The target was a DUF3301 domain-containing protein from a Gammaproteobacteria bacterium.

Target sequence: MNALTFLFALAILVWFWQNSLRFREYAVQKCKTVCRDMDLQLLDETVALHKFTLARDGSRQIKILRRYHFEFSLQGYDRYEGSITFLGQGVDHIQLDHPEGQIIMHHDQIKVLH

Starting antibody Fv, numbered sequentially along each chain (H: heavy, L: light; target residues have no prefix): VH: QVQLVQSGAEVKKPGSSVKVSCKASGGRFKIFAISWVRQAPGQGLEWMGWILALLDTTNYAQKFQGRVIITADESSNTAYMELNSLKSEDTAVYYCAKDGSIEIYRSGPSLDLDFNIWGQGTMVTVSS VL: DIVLTQTPLSLPVSLGDQASISCRSSQSVVDSNGDTLFHWYLQKPGQSPKLLIYKVSNRYSGVPDRFSGSGSGTDFTLKISRVEAEDLGVYFCSQTDYNNTATFGAGTKLELK

Predicted starting complex, target first:
């Protein structure tokens, strides 16, 4: 492997790292907005990527599926789990395991073809 | 666990209105649909409508459209059902009930209407 | 509008008997997740209804194992393997339609012979 090939591979890795950091910040902001609308407190440090794969959207285009898990609080001392799933750059759905019942918020333009 | 406590029994004359309250305790109702279901003496259950305060949306059974108004006060964690132009056949026990889980789309909510928590019921008697 | 037809309307039993209550819907409704939004409730004398079974076959929290739900399409059944005194009352089926509205069956009174 010559030096040029190594430098190109390194540049790709740096690009993926940078892109991943930007997307996590995007995911945090989306989670914050949803939690605020429901009088919930997002625990920012808990937002973590748990699934990264390829999937088809409703128009049959292949897009990157990213699922982040996060935790939220009702009263500041309690913790409950949630997830946000992205298909490409758009939110596919958000799930909250609220103690009073499960809440799922969908983007209704997304279809899973089987 | 959430509990639903309703206002007390009422006796009304035909042509008047009634407003029944349903206060949630032990949790917030705003993120779940609250339905109203009535039961005439010795009869079955009849769904009247729901409110989802989170989305500021309501849905009424066709039979009650135009006579029923379901509202919510988020500050008091209380839902209200107002039934207008009362008739003797409106004599019933009125229940509020909480939906279990919800799904929300940009086009609107999709509700299971699996009523997992019920209020104690409010007897409304319409007599002359 | 969905119409739910429960049979029988009255079901006399002895304690320890198996009981079976049927509910037929005028139309089949399946949500976008593939779930059938069909539920069962028990109303004991002088009490509010209580959820027993949701989405055809799922027992609600605290509901004993002797209760089971089954069915598909338009035909649904609630079974009680061994009737106990606390099981007496009126059983209602319910179905949710695509318009976020609920319909109840007329009820089945489970009572002692």
């Amino acid at each position: 492997m010559n030096a040029l090939t190594f430098l190109f591979a390194l540049a790709i890795l740096v690009w993926f790292w940078q892109n991943s950091l930007r997307f996590r910040e995007y995911a945090v902001q989306k989670c914050k907005t949803v939690c605020r609308d429901m009088d919930l407190q997002l625990l920012d440090e808990t937002v973590a990527l748990h699934k990264f794969t390829l999937a088809r959207d409703g128009s049959r285009q292949i897009k990157i599926l990213r699922r982040y898990h996060f935790e939220f609080s009702l009263q500041g001392y309690d913790r409950y789990e949630g997830s946000i799933t992205f298909l490409g750059q758009g939110v596919d759905h958000i799930q909250l395991d609220h103690p009073e019942g499960q809440i799922i918020m969908h983007h209704d333009q997304i279809k899973v073809l089987h | 666990q959430v509990q639903l406590v309703q206002s007390g029994a009422e006796v009304k004359k035909p042509g008047s209105s009634v407003k029944v309250s349903c206060k949630a305790s032990g949790g917030r109702f705003k993120i779940f649909a609250i339905s109203w279901v009535r039961q005439a003496p010795g009869q079955g259950l009849e769904w009247m409508g729901w409110i989802l305060a989170l989305l500021d949306t309501t849905n009424y059974a066709q039979k009650f459209q135009g006579r029923v108004i379901i509202t919510a006060d988020e500050s008091s964690n209380t839902a209200y059902m107002e039934l207008n132009s009362l008739k003797s056949e409106d004599t019933a026990v009125y229940y509020c009930a909480k939906d279990g889980s919800i799904e929300i789309y940009r086009s609107g909510p999709s509700l299971d209407l699996d009523f997992n928590i019920w209020g104690q019921g409010t007897m409304v008697t319409v007599s002359s | 509008d969905i119409v739910l037809t429960q049979t029988p309307l009255s079901l006399p039993v002895s304690l320890g008997d198996q009981a079976s209550i049927s509910c037929r819907s005028s139309q089949s409704v399946v949500d976008s997740n593939g779930d059938t939004l069909f539920h069962w409730y028990l109303q004991k004398p002088g009490q509010s209804p209580k959820l027993l079974i949701y989405k055809v076959s799922n027992r609600y929290s605290g509901v004993p194992d002797r209760f089971s739900g089954s069915g598909s399409g338009t035909d649904f059944t609630l079974k009680i393997s061994r009737v106990e005194a606390e099981d007496l009352g009126v059983y209602f089926c319910s179905q949710t339609d695509y318009n976020n509205t609920a319909t109840f069956g007329a009820g089945t009174k489970l009572e002692l012979k």

All structures and changes in binding described here came from computation, and none was measured.

## Trial 1

The starting design served as the first reference and received H:L54F and H:R106L. H:L54 rested against target M38, while H:R106 only grazed H106, H107 and D108. The pair scored below the reference and was dropped. No reliable binding pose emerged, so the contacts could not show which mutation was responsible.

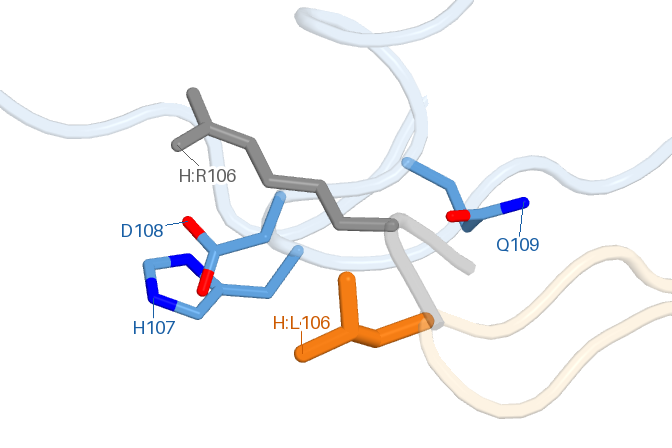
H:R106L near target H107, D108 and Q109, with the old side chain gray, the new one orange and target residues blue. These views use one predicted model apiece and draw its polar contacts as dashes; the text follows the consensus of the predictions, so the two can differ.

## Trial 2

This trial combined H:R28N, H:I31L, H:I102L and H:Y105G. H:R28 had no stable partner, H:I31 touched M38, H98 and I103, and H:Y105 lay against H106. H:I102 contacted I103 and formed backbone hydrogen bonds with Q102 and I104. The variant was a poorer predicted binder and was discarded. Its placement was uncertain, leaving the cause open.

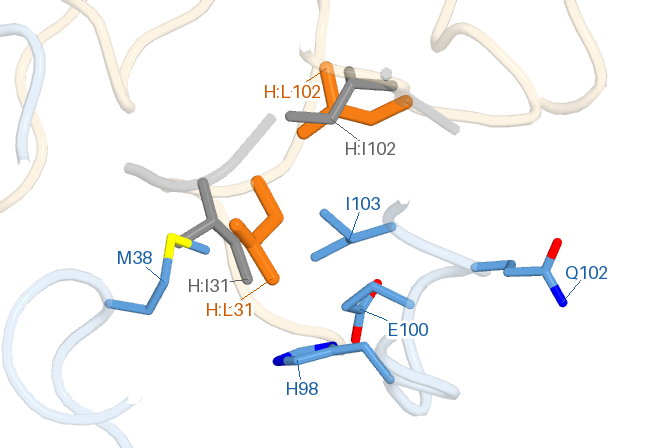
H:I31L and H:I102L with target M38, H98, E100, Q102 and I103.

## Trial 3

H:I102W alone changed the CDR-H3 isoleucine that paired with the target strand and leaned on I103. It was expected to reduce affinity, so isoleucine stayed. The complex could not be modelled with confidence, but a bulky indole may have been hard to accommodate where the backbones ran so close together.

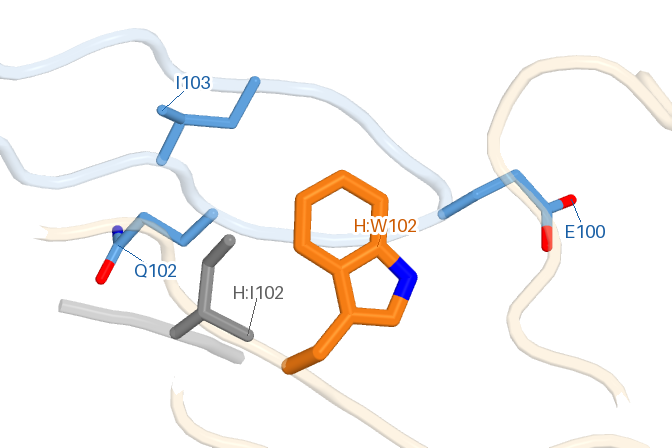
H:I102W beside target E100, Q102 and I103.

## Trial 4

Next came H:I31P, H:K98Q, H:I102V and H:Y105G. H:K98 donated a hydrogen bond to the E100 backbone, both isoleucines touched I103, and the tyrosine met H106. Together the mutations were expected to hurt, and none was kept. No dependable pose was found; altering so much of the interface at once may have removed too much support.

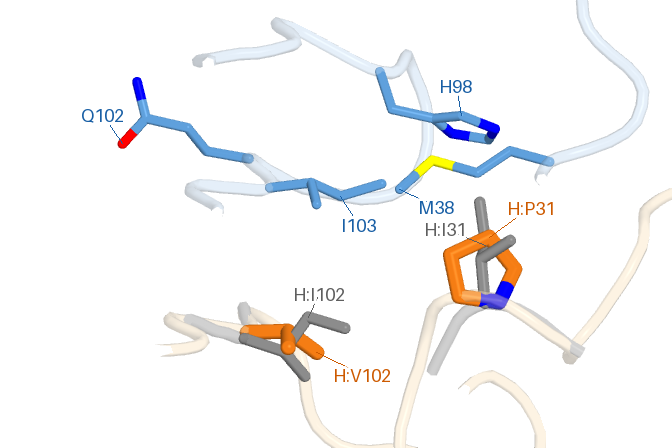
H:I102V and H:I31P with target M38, H98, Q102 and I103.

## Trial 5

H:F32R, H:L54G, H:I102L and H:Y105E were made together. H:F32 covered E100, G101 and I103, while the others contacted M38, I103 and H106, respectively. This set scored below the reference, which stood. The new contacts were unresolved, though trading aromatic rings for charges and deleting a leucine side chain plausibly cost nonpolar packing.

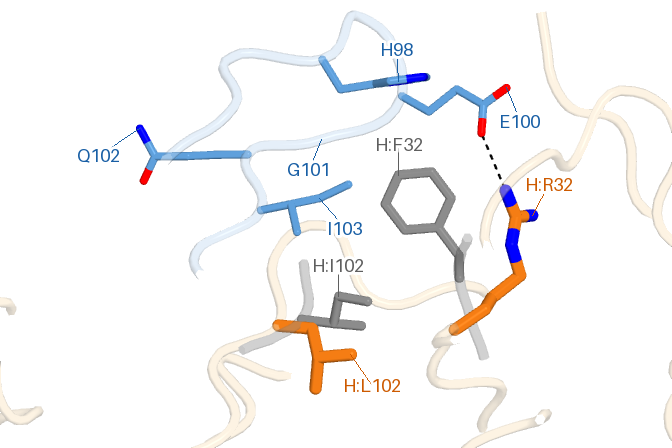
H:F32R and H:I102L near target H98, E100, G101, Q102 and I103.

## Trial 6

The mutations were H:G26E, H:F32W, H:K98V and H:I104V. The first three positions all met E100, the glycine only faintly. H:I104 paired with the backbone of I104 and H106 and touched M105. Affinity was expected to fall, and the set was abandoned. Without a trustworthy pose, repulsion between the new glutamate and E100 was only one possible cause.

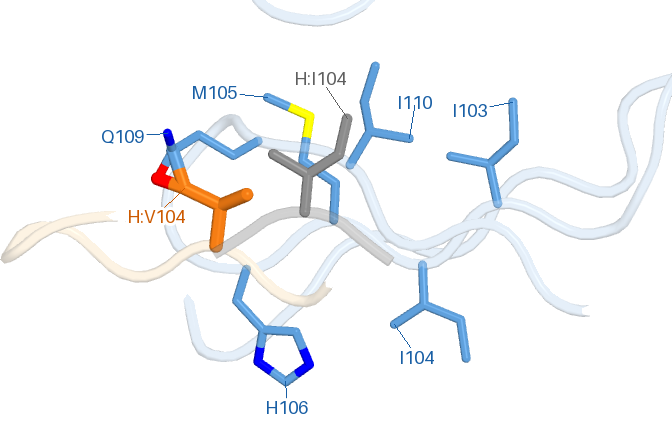
H:I104V among target I103, I104, M105, H106, Q109 and I110.

## Trial 7

H:L54T and H:Y105R replaced the side chains lying against M38 and H106. The result was a poorer predicted binder, so the reference was unchanged. It had no well-defined pose. Threonine offers a methionine less nonpolar surface than leucine does, and arginine lacks tyrosine's ring, so either could have contributed.

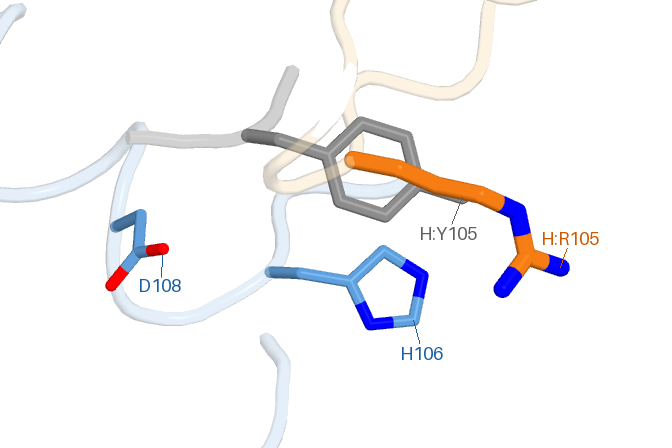
H:Y105R beside target H106 and D108.

## Trial 8

This variant carried H:G26S, H:G100W, H:E103Y and H:Y105N. Both glycines brushed E100, and H:G100 also skimmed G101 and Q102. H:E103 lay against I104, and H:Y105 against H106. The combination was expected to hurt and was set aside. Its geometry remained unsettled, although tryptophan in place of glycine might have crowded the target strand.

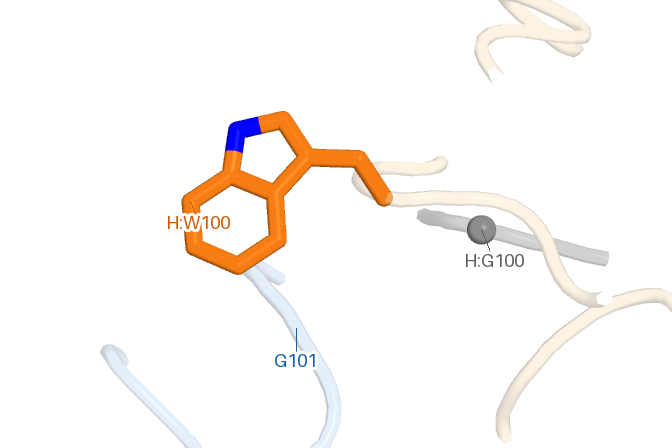
H:G100W next to target G101.

## Trial 9

H:G26S was tried again, now with H:I31K, H:L54Y and H:I104V. H:G26 lay at the edge of E100, H:I31 and H:L54 shared M38, and H:I104 touched M105. The design scored below the reference and was not retained. No convincing pose resulted; a lysine charge near the nonpolar M38 and I103 was one conceivable penalty.

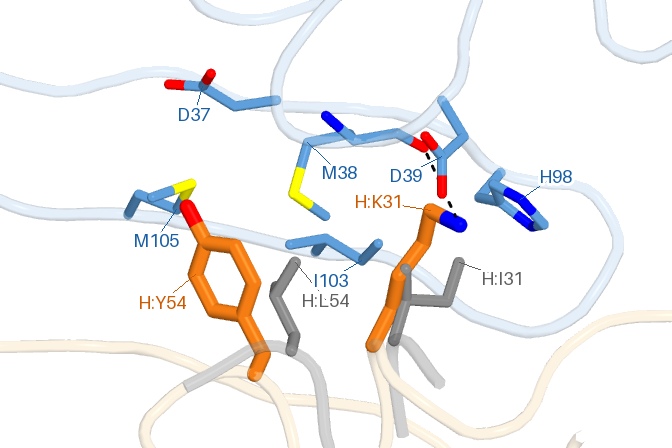
H:I31K and H:L54Y with target D37, M38, D39, H98, I103 and M105.

## Trial 10

H:E103D shortened the glutamate that lay along target I104. This was expected to reduce affinity, and glutamate was kept. The variant could not be placed reliably. Because the charge was unchanged, the likely difference was shorter reach or aspartate's lower preference for an extended strand.

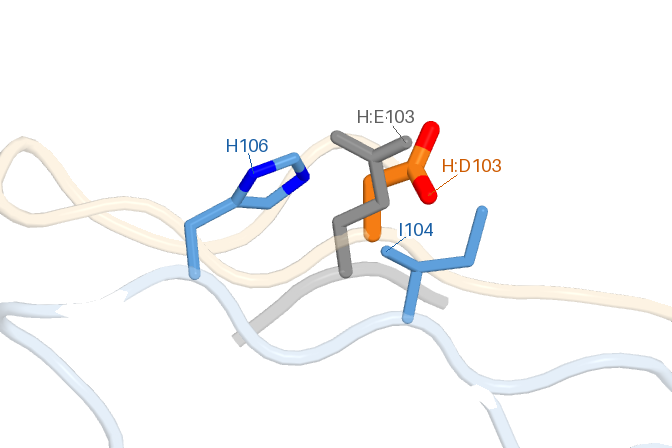
H:E103D beside target I104 and H106.

## Trial 11

H:R28F and H:I31Y both changed CDR-H1. The arginine had no lasting contact, while the isoleucine sat against M38, H98 and I103. The pair scored above the starting design and became the reference.

The binder shifted. H:F28 settled against L74, Q75, H98, P99 and E100, with its backbone hydrogen-bonded to E100. H:Y31 bonded to the backbone of M38 and D39 and touched L40, L74, H98 and E100. Elsewhere, H:E103 gained a hydrogen bond to H106, while H:V2 left E100 and H:F32 left G101 and I103. The rings probably covered the patch around L74 and H98 more fully, with the tyrosine hydroxyl adding a polar anchor. Neither mutation was tested alone.

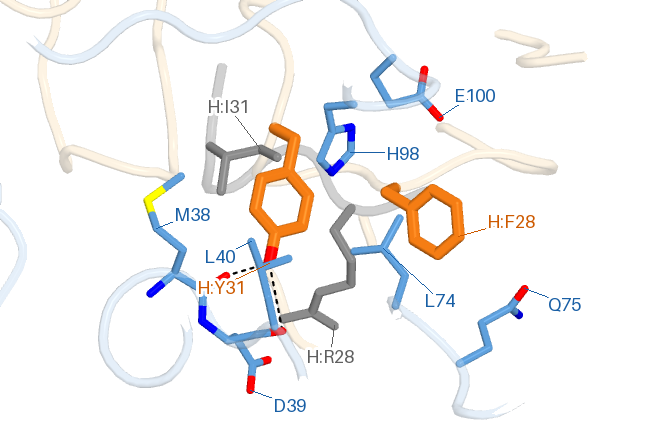
H:I31Y and H:R28F with target M38, D39, L40, L74, Q75, H98 and E100.

## Trial 12

H:I102L and H:Y105G altered the isoleucine paired with Q102 and I104 and the ring resting on H106. Predicted binding was about the same, so neither was adopted.

The pose nevertheless moved. H:L102 still touched I103, but its backbone now paired with E100 and Q102, and H:I104 bonded to Q102, suggesting that the strand had slipped by two residues. The H:G105 backbone bonded to Q109, and H:R106 took up the contact with H106. Meanwhile H:F28 lost E100 and H:Y31 lost its bond to D39. Gains and losses apparently cancelled.

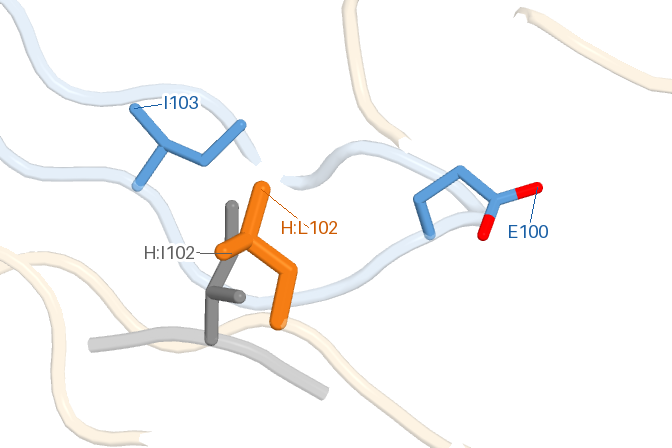
H:I102L near target E100 and I103, with the old binder laid onto the new pose.

## Trial 13

H:G27S added a small side chain to a glycine that only skimmed E100. The mutation was expected to enhance affinity and was carried forward.

H:S27 hydrogen-bonded to E100 through its own backbone, and H:V2 regained E100. H:F28 exchanged Q75 and P99 for G101 and I103, while H:Y31 gave up its bond to D39. Serine is less flexible than glycine, so it may have steadied the loop in a shape suited to E100.

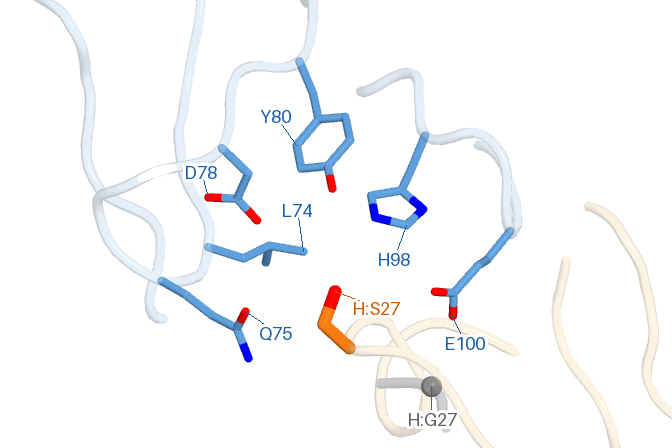
H:G27S with target L74, Q75, D78, Y80, H98 and E100.

## Trial 14

H:Y105G, now by itself, removed the ring that lay against H106. It scored far below the reference and was rejected. No credible pose remained, perhaps because packing was lost and the loop loosened. The same mutation had been tolerated in trial 12, but alongside H:I102L, without H:G27S and in a shifted pose, so its cost seemed to depend on context.

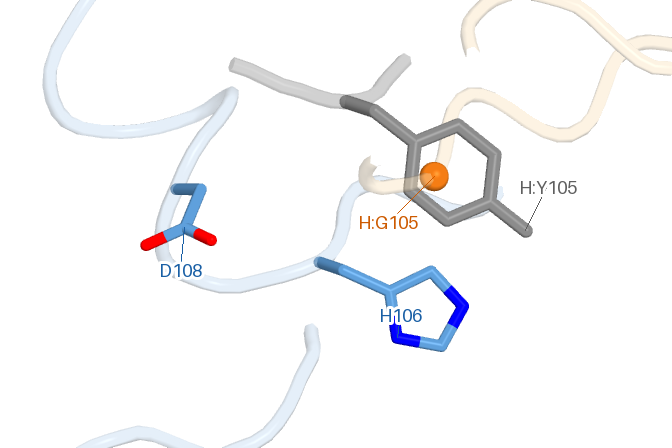
H:Y105G beside target H106 and D108.

## Trial 15

H:F32Y added a hydroxyl to a ring that by now made only glancing contact with E100. The variant was a better predicted binder and became the reference. The tyrosine touched E100 just as lightly, so the contacts did not explain the gain.

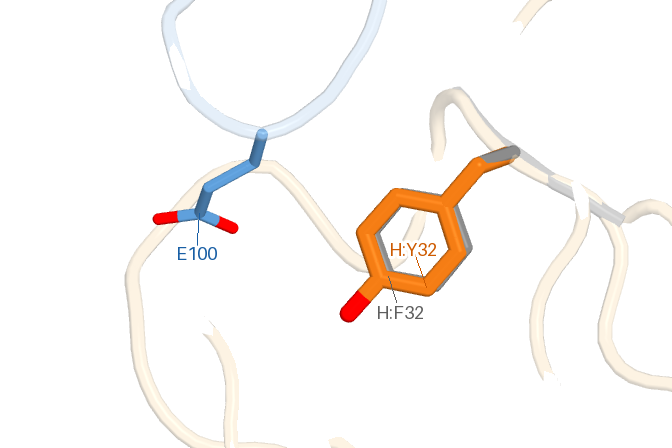
H:F32Y next to target E100.

## Trial 16

This trial joined H:G100P, H:I104L, H:S110K and L:N100G. H:G100 paired with the Q102 backbone, and H:I104 paired with I104 and H106 while touching M105 and Q109. H:S110 and L:N100 had no persistent target contact. The set was expected to help, and all four mutations were kept.

H:P100 and H:L104 preserved the backbone bonds, and the leucine lay against I103 and M105. H:R106 gained a backbone hydrogen bond to D108 and contact with V112, while H:F28 lost I103. H:K110 and L:G100 still had no stable partner. Proline may have stiffened the loop, and leucine may have fitted the strand's nonpolar face better, but no mutation could be credited individually.

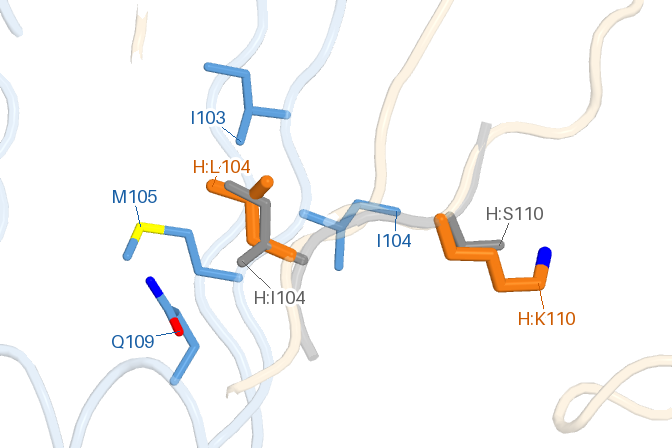
H:I104L and H:S110K with target I103, I104, M105 and Q109.

## The resulting design

The design from trial 16 was the best overall, scoring far above the start with a confidently predicted interface. It carried H:G27S, H:R28F, H:I31Y, H:F32Y, H:G100P, H:I104L, H:S110K and L:N100G.

Final sequence: VH: QVQLVQSGAEVKKPGSSVKVSCKASGSFFKYYAISWVRQAPGQGLEWMGWILALLDTTNYAQKFQGRVIITADESSNTAYMELNSLKSEDTAVYYCAKDPSIELYRSGPKLDLDFNIWGQGTMVTVSS VL: DIVLTQTPLSLPVSLGDQASISCRSSQSVVDSNGDTLFHWYLQKPGQSPKLLIYKVSNRYSGVPDRFSGSGSGTDFTLKISRVEAEDLGVYFCSQTDYNGTATFGAGTKLELK

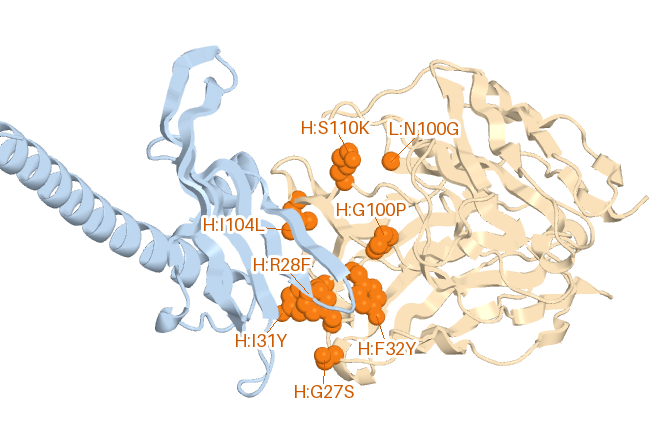
The whole final complex, with the target pale blue, the binder pale orange and side chains that differ from the start as orange spheres.

The predictions favored a heavy-chain interface built on backbone pairing between CDR-H3 and the target strand from Q102 to H106. Along it they favored medium-sized aliphatic side chains, H:I102 and H:L104, against I103 and M105. They also favored the reach of H:E103 toward I104 and H106, and the ring and hydrogen bond of H:Y105 at H106. H:P100 and H:R106 held the ends of this stretch.

In CDR-H1, the predictions favored the aromatic pair H:F28 and H:Y31 over the patch formed by M38, L74 and H98, with H:S27 and H:Y32 beside E100. The final model also retained the H:K30 salt bridge to D39, H:L54 on M38 and the H:K98 bond to the E100 backbone.

The clearest things to avoid were tryptophan in place of H:I102, aspartate in place of H:E103 and, on its own, glycine in place of H:Y105. Replacing H:L54 or H:K98 was also disfavored, though only ever tested alongside other mutations.